The binder covered a surface of a Nostocales chromosome segregation ATPase made up of a proline-rich loop, a strand mixing polar and hydrophobic residues, and neighbouring helices. All structures and binding effects here were computed, not measured, and may be mistaken.

Target sequence: MPDTSTLEPLQNMPPLQQDEPSFPLPTTGNWYLLNVRSKKRESFLKYLNLAIAQHNLQEVILEVQIPQDKVYEDIVLVNLSNFNIANSELKKVEHFQSIQRKPLSLQQVSRMIRTE

Starting antibody Fv: VH: QVQLVESGGGVVRPGRSLRLSCAASGFTFYIHAMNWVRQAPGKGLEWVAYISNILGRLYYRDSVKGRFTISRDDSKNTLYLQMNSLRTEDTAVYYCARTLLLFTPDDVYSEVMDVWGLGTTVTVSS VL: DIVMTQSPLSLSVTPGEPASISCRSSQSLLYNGRYNFLDWYLQKPGHSPQLLIYLASKRFSGVPDRFSGSGSGTEYTLKISRVEAEDVGVYYCMQSLQRPYTFGQGTKLEIK

The two are predicted to dock like this:
Amino acid sequence: MPDTSTLEPLQNMPPLQQDEPSFPLPTTGNWYLLNVRSKKRESFLKYLNLAIAQHNLQEVILEVQIPQDKVYEDIVLVNLSNFNIANSELKKVEHFQSIQRKPLSLQQVSRMIRTE
Amino acid sequence: QVQLVESGGGVVRPGRSLRLSCAASGFTFYIHAMNWVRQAPGKGLEWVAYISNILGRLYYRDSVKGRFTISRDDSKNTLYLQMNSLRTEDTAVYYCARTLLLFTPDDVYSEVMDVWGLGTTVTVSS
Amino acid sequence: DIVMTQSPLSLSVTPGEPASISCRSSQSLLYNGRYNFLDWYLQKPGHSPQLLIYLASKRFSGVPDRFSGSGSGTEYTLKISRVEAEDVGVYYCMQSLQRPYTFGQGTKLEIK
Repeated sequence: MPDTSTLEPLQNMPPLQQDEPSFPLPTTGNWYLLNVRSKKRESFLKYLNLAIAQHNLQEVILEVQIPQDKVYEDIVLVNLSNFNIANSELKKVEHFQSIQRKPLSLQQVSRMIRTE
Repeated sequence: QVQLVESGGGVVRPGRSLRLSCAASGFTFYIHAMNWVRQAPGKGLEWVAYISNILGRLYYRDSVKGRFTISRDDSKNTLYLQMNSLRTEDTAVYYCARTLLLFTPDDVYSEVMDVWGLGTTVTVSS
Repeated sequence: DIVMTQSPLSLSVTPGEPASISCRSSQSLLYNGRYNFLDWYLQKPGHSPQLLIYLASKRFSGVPDRFSGSGSGTEYTLKISRVEAEDVGVYYCMQSLQRPYTFGQGTKLEIK
């Protein structure tokens, strides 16, 4: 079977809307801190969504969250199933600055995205 | 003040369409996933649709798939439900509801619907 | 779809007395052997629903401590230790383990 190659090819299978098997459970990926260019976070997120659709990254970039505190205004939190694949694609997204390779714990993510 | 206000309900014949809106205020809309939940007259609650924050992933109950479309415009702080091919069984009060993430100390979170609108009534009758 | 079944469907309680509402799911709501994805909502007459309990037993912010939830797997209970007039309404359990999220039929609580 081809791994990521599209030898499946000319036979269209309709994309299935997958039932969420374990939501709202934690995703299988790890959380990472992503820095974006100053004041460009909303624009970055729009380009990120476009890149995910264009490059079929739905299985690689599993979740995106935004910290509430303004001290983190240039931070995006991402849940990734494969850091290396995600990193190579994220670097191409306009306004991307950097991504920390060391994953965040869920406690760190929780503190950053709490509404209180 | 955190608030959700639905609009766009009405009386229509089967097979017609309606578009519901939910205006959000008092909180940062784009970081919250959003839901539509409905309640038929004298009946219980029924979850209808969900749209995730940021990535915009969509989920529907089976009975509305292909007929209803949930969407959001984060620049307008507004959630939408486009309802096509309406049936009499779609008659209900439609609520929008905000998702809040609640975390445990260990790697698990749950989604709850912590803020609800007052609802807008959709009546589908011959 | 996970089917949620509540009992009783209607309940009349003398003020100050306890009330108990049961909820059963068609499959286990237990995740990772630790967390039960079962929530409780109250819809007071003329109002939209409000969250009471999440993860089977955790009270949401602002919910009085007379409300408590318990259970695991496929069976859950909401208890009100001393019913007050403001507790009148319809109580719903909902599973949040997987989509589509599904509610029980509701339990109407009334004051005698």

H: and L: mark the binder's heavy and light chains, each numbered sequentially, and unprefixed residues are the target's. The starting design was the first lead.

In step 1, the H:I54D, H:L55Y variant was expected to bind far more weakly than the current lead. H:I54 had rested against V64 and I66, and H:L55 against E63 and V64. The variant could not be placed reliably, but a charge beside hydrophobic residues and a bulkier neighbour were both plausible liabilities.

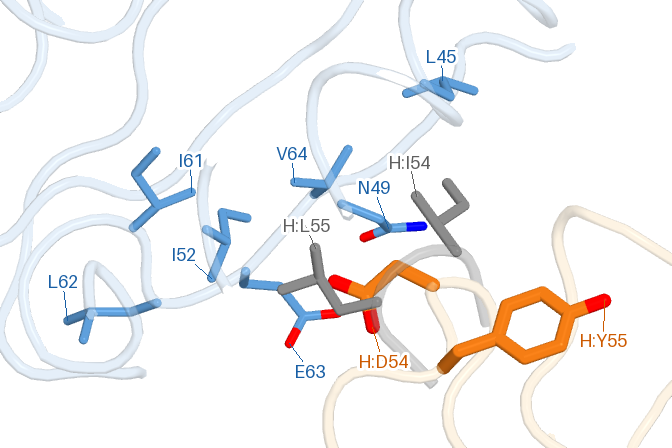
H:I54D and H:L55Y overlaid on the earlier pose, with old side chains gray, new ones orange, and target residues including E63 and V64 blue. Dashes in these pictures mark polar contacts in a single prediction; a bond that most other predictions lack is treated as absent in the text.

Carrying H:V108Y and L:L97Y in step 2, the binder formed a predicted interaction about as strong as that of the current lead, which was kept. In a shifted pose, the tyrosines turned glancing contacts with P26 and F23, respectively, into closer ones, with no evident benefit.

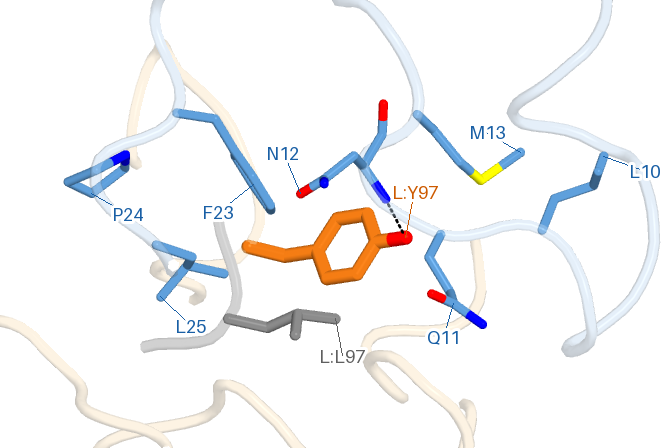
L:L97Y with F23, P24 and L25.

Computationally, step 3's H:N53D, H:L58I and H:E111D variant bound far less favorably than the current lead. H:N53 had grazed E63 through Q65, H:L58 had brushed Q17, and H:E111 had lacked a steady partner. Repulsion between H:D53 and E63 was possible, though no trustworthy pose emerged to check it.

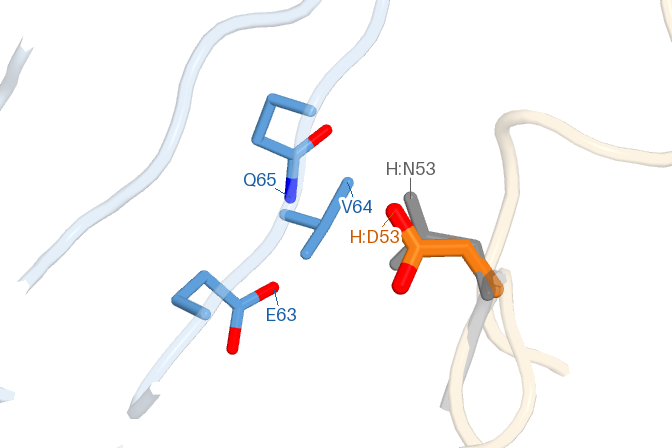
H:N53D overlaid on the earlier pose, with E63, V64 and Q65.

Following H:I31Q, H:R57S and L:Q98R in step 4, the modelled complex was less stable than the current lead's. H:I31 had leaned on I66 and Q68, H:R57 had hydrogen-bonded to the backbone of Q58 and I61, and L:Q98 had skimmed F23. Serine was probably too short for those bonds, but the uncertain pose left the cause open.

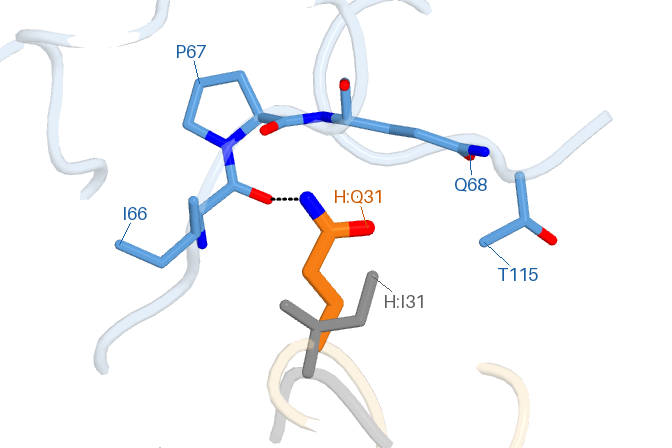
H:I31Q with I66, P67 and Q68.

With H:N53E and H:Y59H, step 5 was expected to bind far more weakly than the current lead. H:Y59 had lain against E20, and the new contacts could not be established. As in step 3, an acid replaced H:N53 near E63, again suggesting repulsion without isolating it.

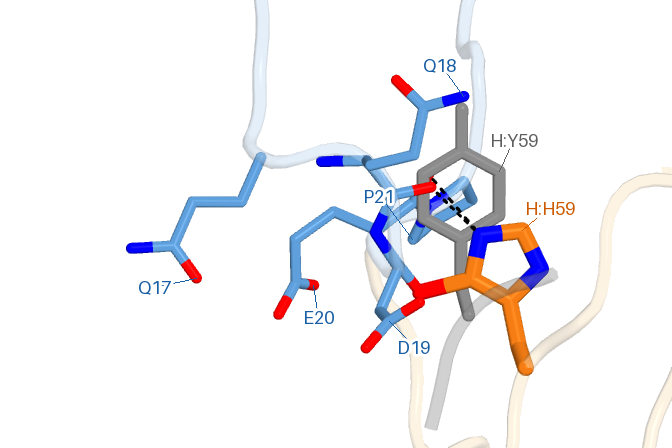
H:Y59H with D19, E20 and P21.

Carrying H:E111R alone in step 6, the binder formed a far stronger predicted interaction and became the current lead. Where glutamate had found no lasting partner, arginine made a salt bridge with E63. Hydrogen bonds also appeared from H:Y109 to E63 and from H:T28 to Q68. Reversing the charge probably turned repulsion into attraction, which the aspartate of step 3 could not have done.

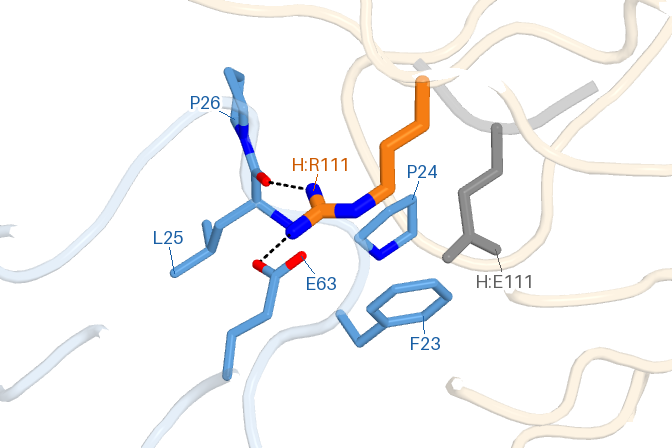
H:E111R with F23, P24 and E63.

Computationally, step 7's H:R57Y, H:L101V and L:R99L variant bound more favorably than the current lead and replaced it. The pose shifted, and H:Y57 kept the hydrogen bond to the I61 backbone while nestling among P21, I52, Q58 and L62. The other edited positions retained their partners, Q65 and F23. Tyrosine, offering a broad ring as well as a hydroxyl, was the likeliest contributor, though it was not tested alone.

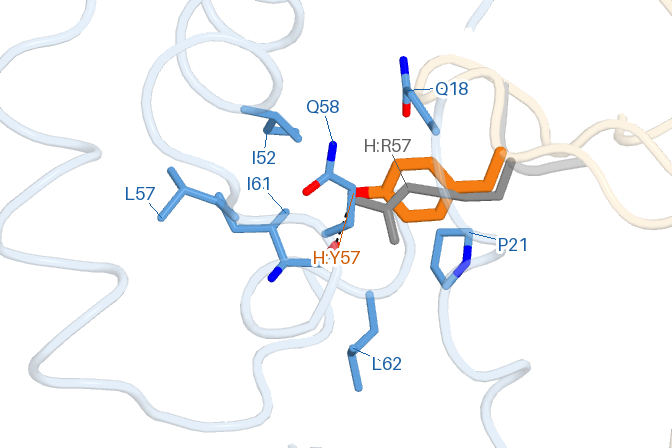
H:R57Y with P21, I52, Q58, I61 and L62.

Following H:V101L and L:K58N in step 8, the complex was predicted to be more stable, and both edits entered the current lead. The restored leucine met Q65 as valine had, while neither L:K58 nor L:N58 engaged the target steadily. H:Y59 lost a hydrogen bond to the P21 backbone. These contacts did not explain the gain.

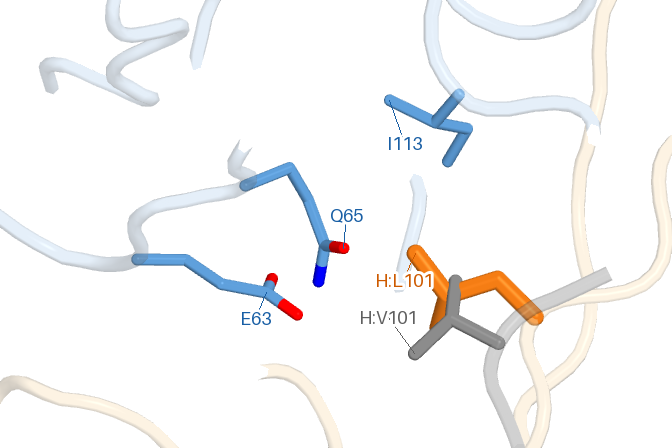
H:V101L with E63, Q65 and I113.

In step 9, the H:Y59F, H:F103W and L:F37M variant was expected to bind more weakly than the current lead. As the pose moved, H:F59 kept F23 but lost E20 and P21, and H:W103 traded L106, V109, S110 and I113 for R114. L:M37 still touched P26. Tryptophan may have been too large for that helical patch, though losing the tyrosine hydroxyl could also have mattered.

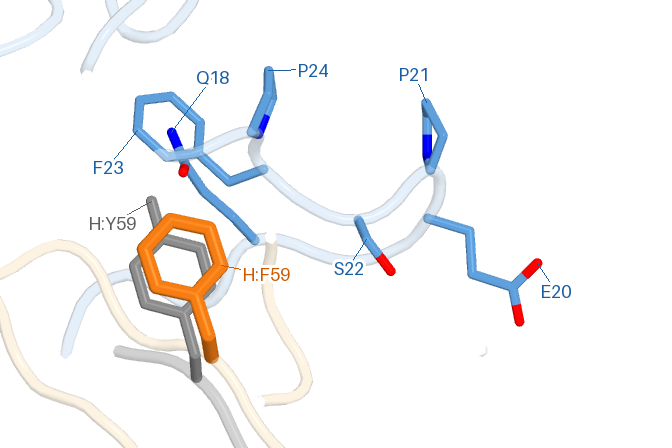
H:Y59F with E20, P21 and F23.

Carrying H:Y57R and L:G33D in step 10, the binder formed a weaker modelled interaction than the current lead. Arginine hydrogen-bonded to the backbone of Q58, I61 and L62 but gave up the ring's contacts with P21 and I52. L:D33, like the glycine, had no steady partner. Extra hydrogen bonds apparently did not repay the lost nonpolar contact.

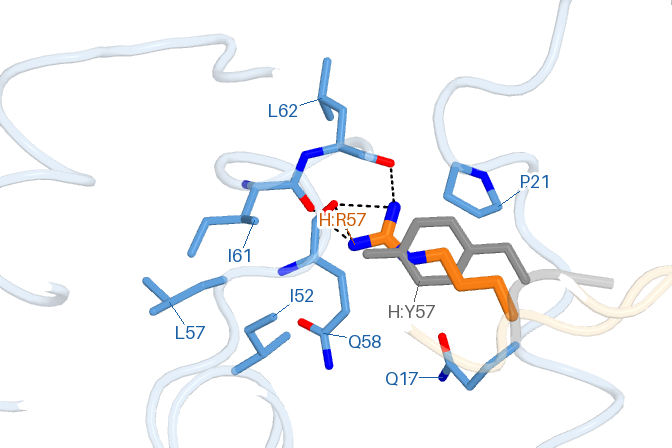
H:Y57R with I52, Q58, I61 and L62.

Computationally, step 11's H:Y30V, H:Y50K and H:I54F variant bound far less favorably than the current lead. H:V30 lost only faint contacts, but H:K50 let go of F23, and H:F54 kept V64 and I66 while losing L45 and a backbone hydrogen bond to N49. Neighbouring residues also shed contacts as the pose shifted, suggesting that removing one ring or crowding in another unsettled the whole CDR-H2 loop.

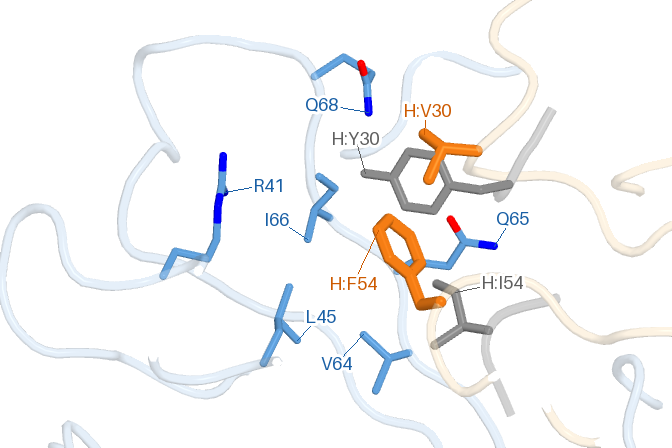
H:I54F and H:Y30V with R41, L45, V64 and I66.

Following H:L55P and H:P105D in step 12, the predicted complex was less stable than the current lead's. H:P55 left I61, E63 and V64 for N49, I52, A53 and Q58, and H:I54 lost its bond to N49. H:D105 gave up a slight touch on Q107. Proline restricts the backbone, so H:P55 may have redirected the loop.

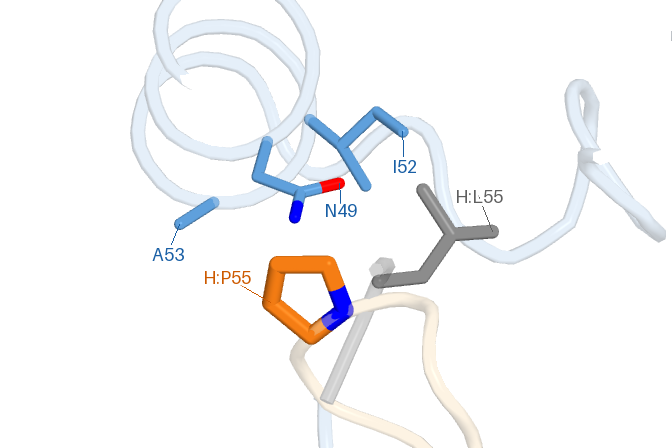
H:L55P with N49, I52 and A53, the old binder overlaid on the new pose.

With H:Y57R and H:L58K, step 13 was expected to bind less tightly than the current lead. Arginine reached P21 this time but still missed I52, and H:K58 exchanged leucine's contact with Q18 for a marginal one with E20. Together with steps 7 and 10, this pointed to a preference for H:Y57.

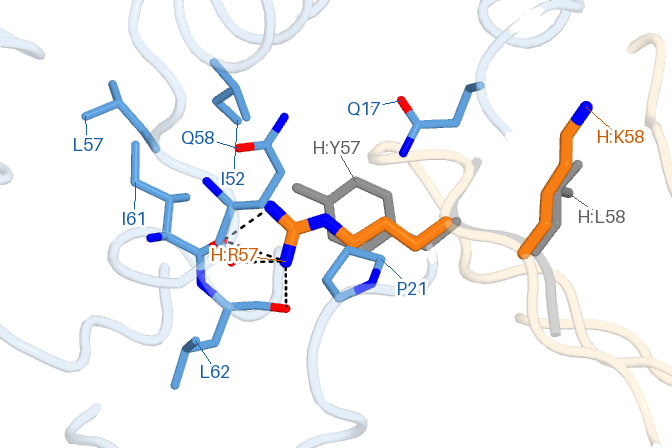
H:Y57R and H:L58K with P21, I52, Q58 and I61.

Carrying only H:L58G in step 14, the binder formed a weaker predicted interaction than the current lead. Glycine lost Q18 and merely brushed E20 and P21. The leucine side chain probably helped through direct contact or by limiting the loop's flexibility.

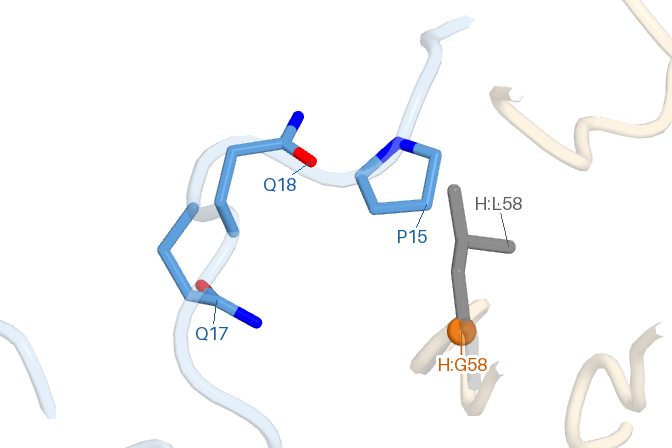
H:L58G with P15, Q17 and Q18.

The best design overall was that of step 8, predicted to bind far better than the start. It carried H:R57Y, H:E111R, L:K58N and L:R99L, and its interface was modelled with confidence.

Final sequence: VH: QVQLVESGGGVVRPGRSLRLSCAASGFTFYIHAMNWVRQAPGKGLEWVAYISNILGYLYYRDSVKGRFTISRDDSKNTLYLQMNSLRTEDTAVYYCARTLLLFTPDDVYSRVMDVWGLGTTVTVSS VL: DIVMTQSPLSLSVTPGEPASISCRSSQSLLYNGRYNFLDWYLQKPGHSPQLLIYLASNRFSGVPDRFSGSGSGTEYTLKISRVEAEDVGVYYCMQSLQLPYTFGQGTKLEIK

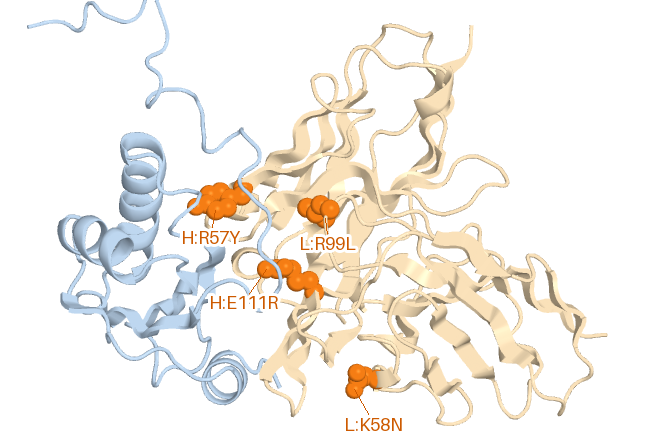
The final complex, with the target pale blue, the binder pale orange, and side chains differing from the start as orange spheres.

Against this target, the predictions most clearly favored a positive side chain near E63, supplied by H:R111. They also favored tyrosines at H:Y57, between P21 and I52, and at H:Y50 and H:Y59, beside F23. Aliphatic side chains appeared to suit H:I54 and H:L55 along the strand, H:I31 beside I66, and H:L58 against Q18, while H:F103 fitted the helix from L106 to I113. The predictions disfavored glycine in place of H:L58 and, less certainly because the edits came in groups, acids replacing H:N53 or H:I54, proline replacing H:L55, and larger rings replacing H:I54, H:L55 or H:F103.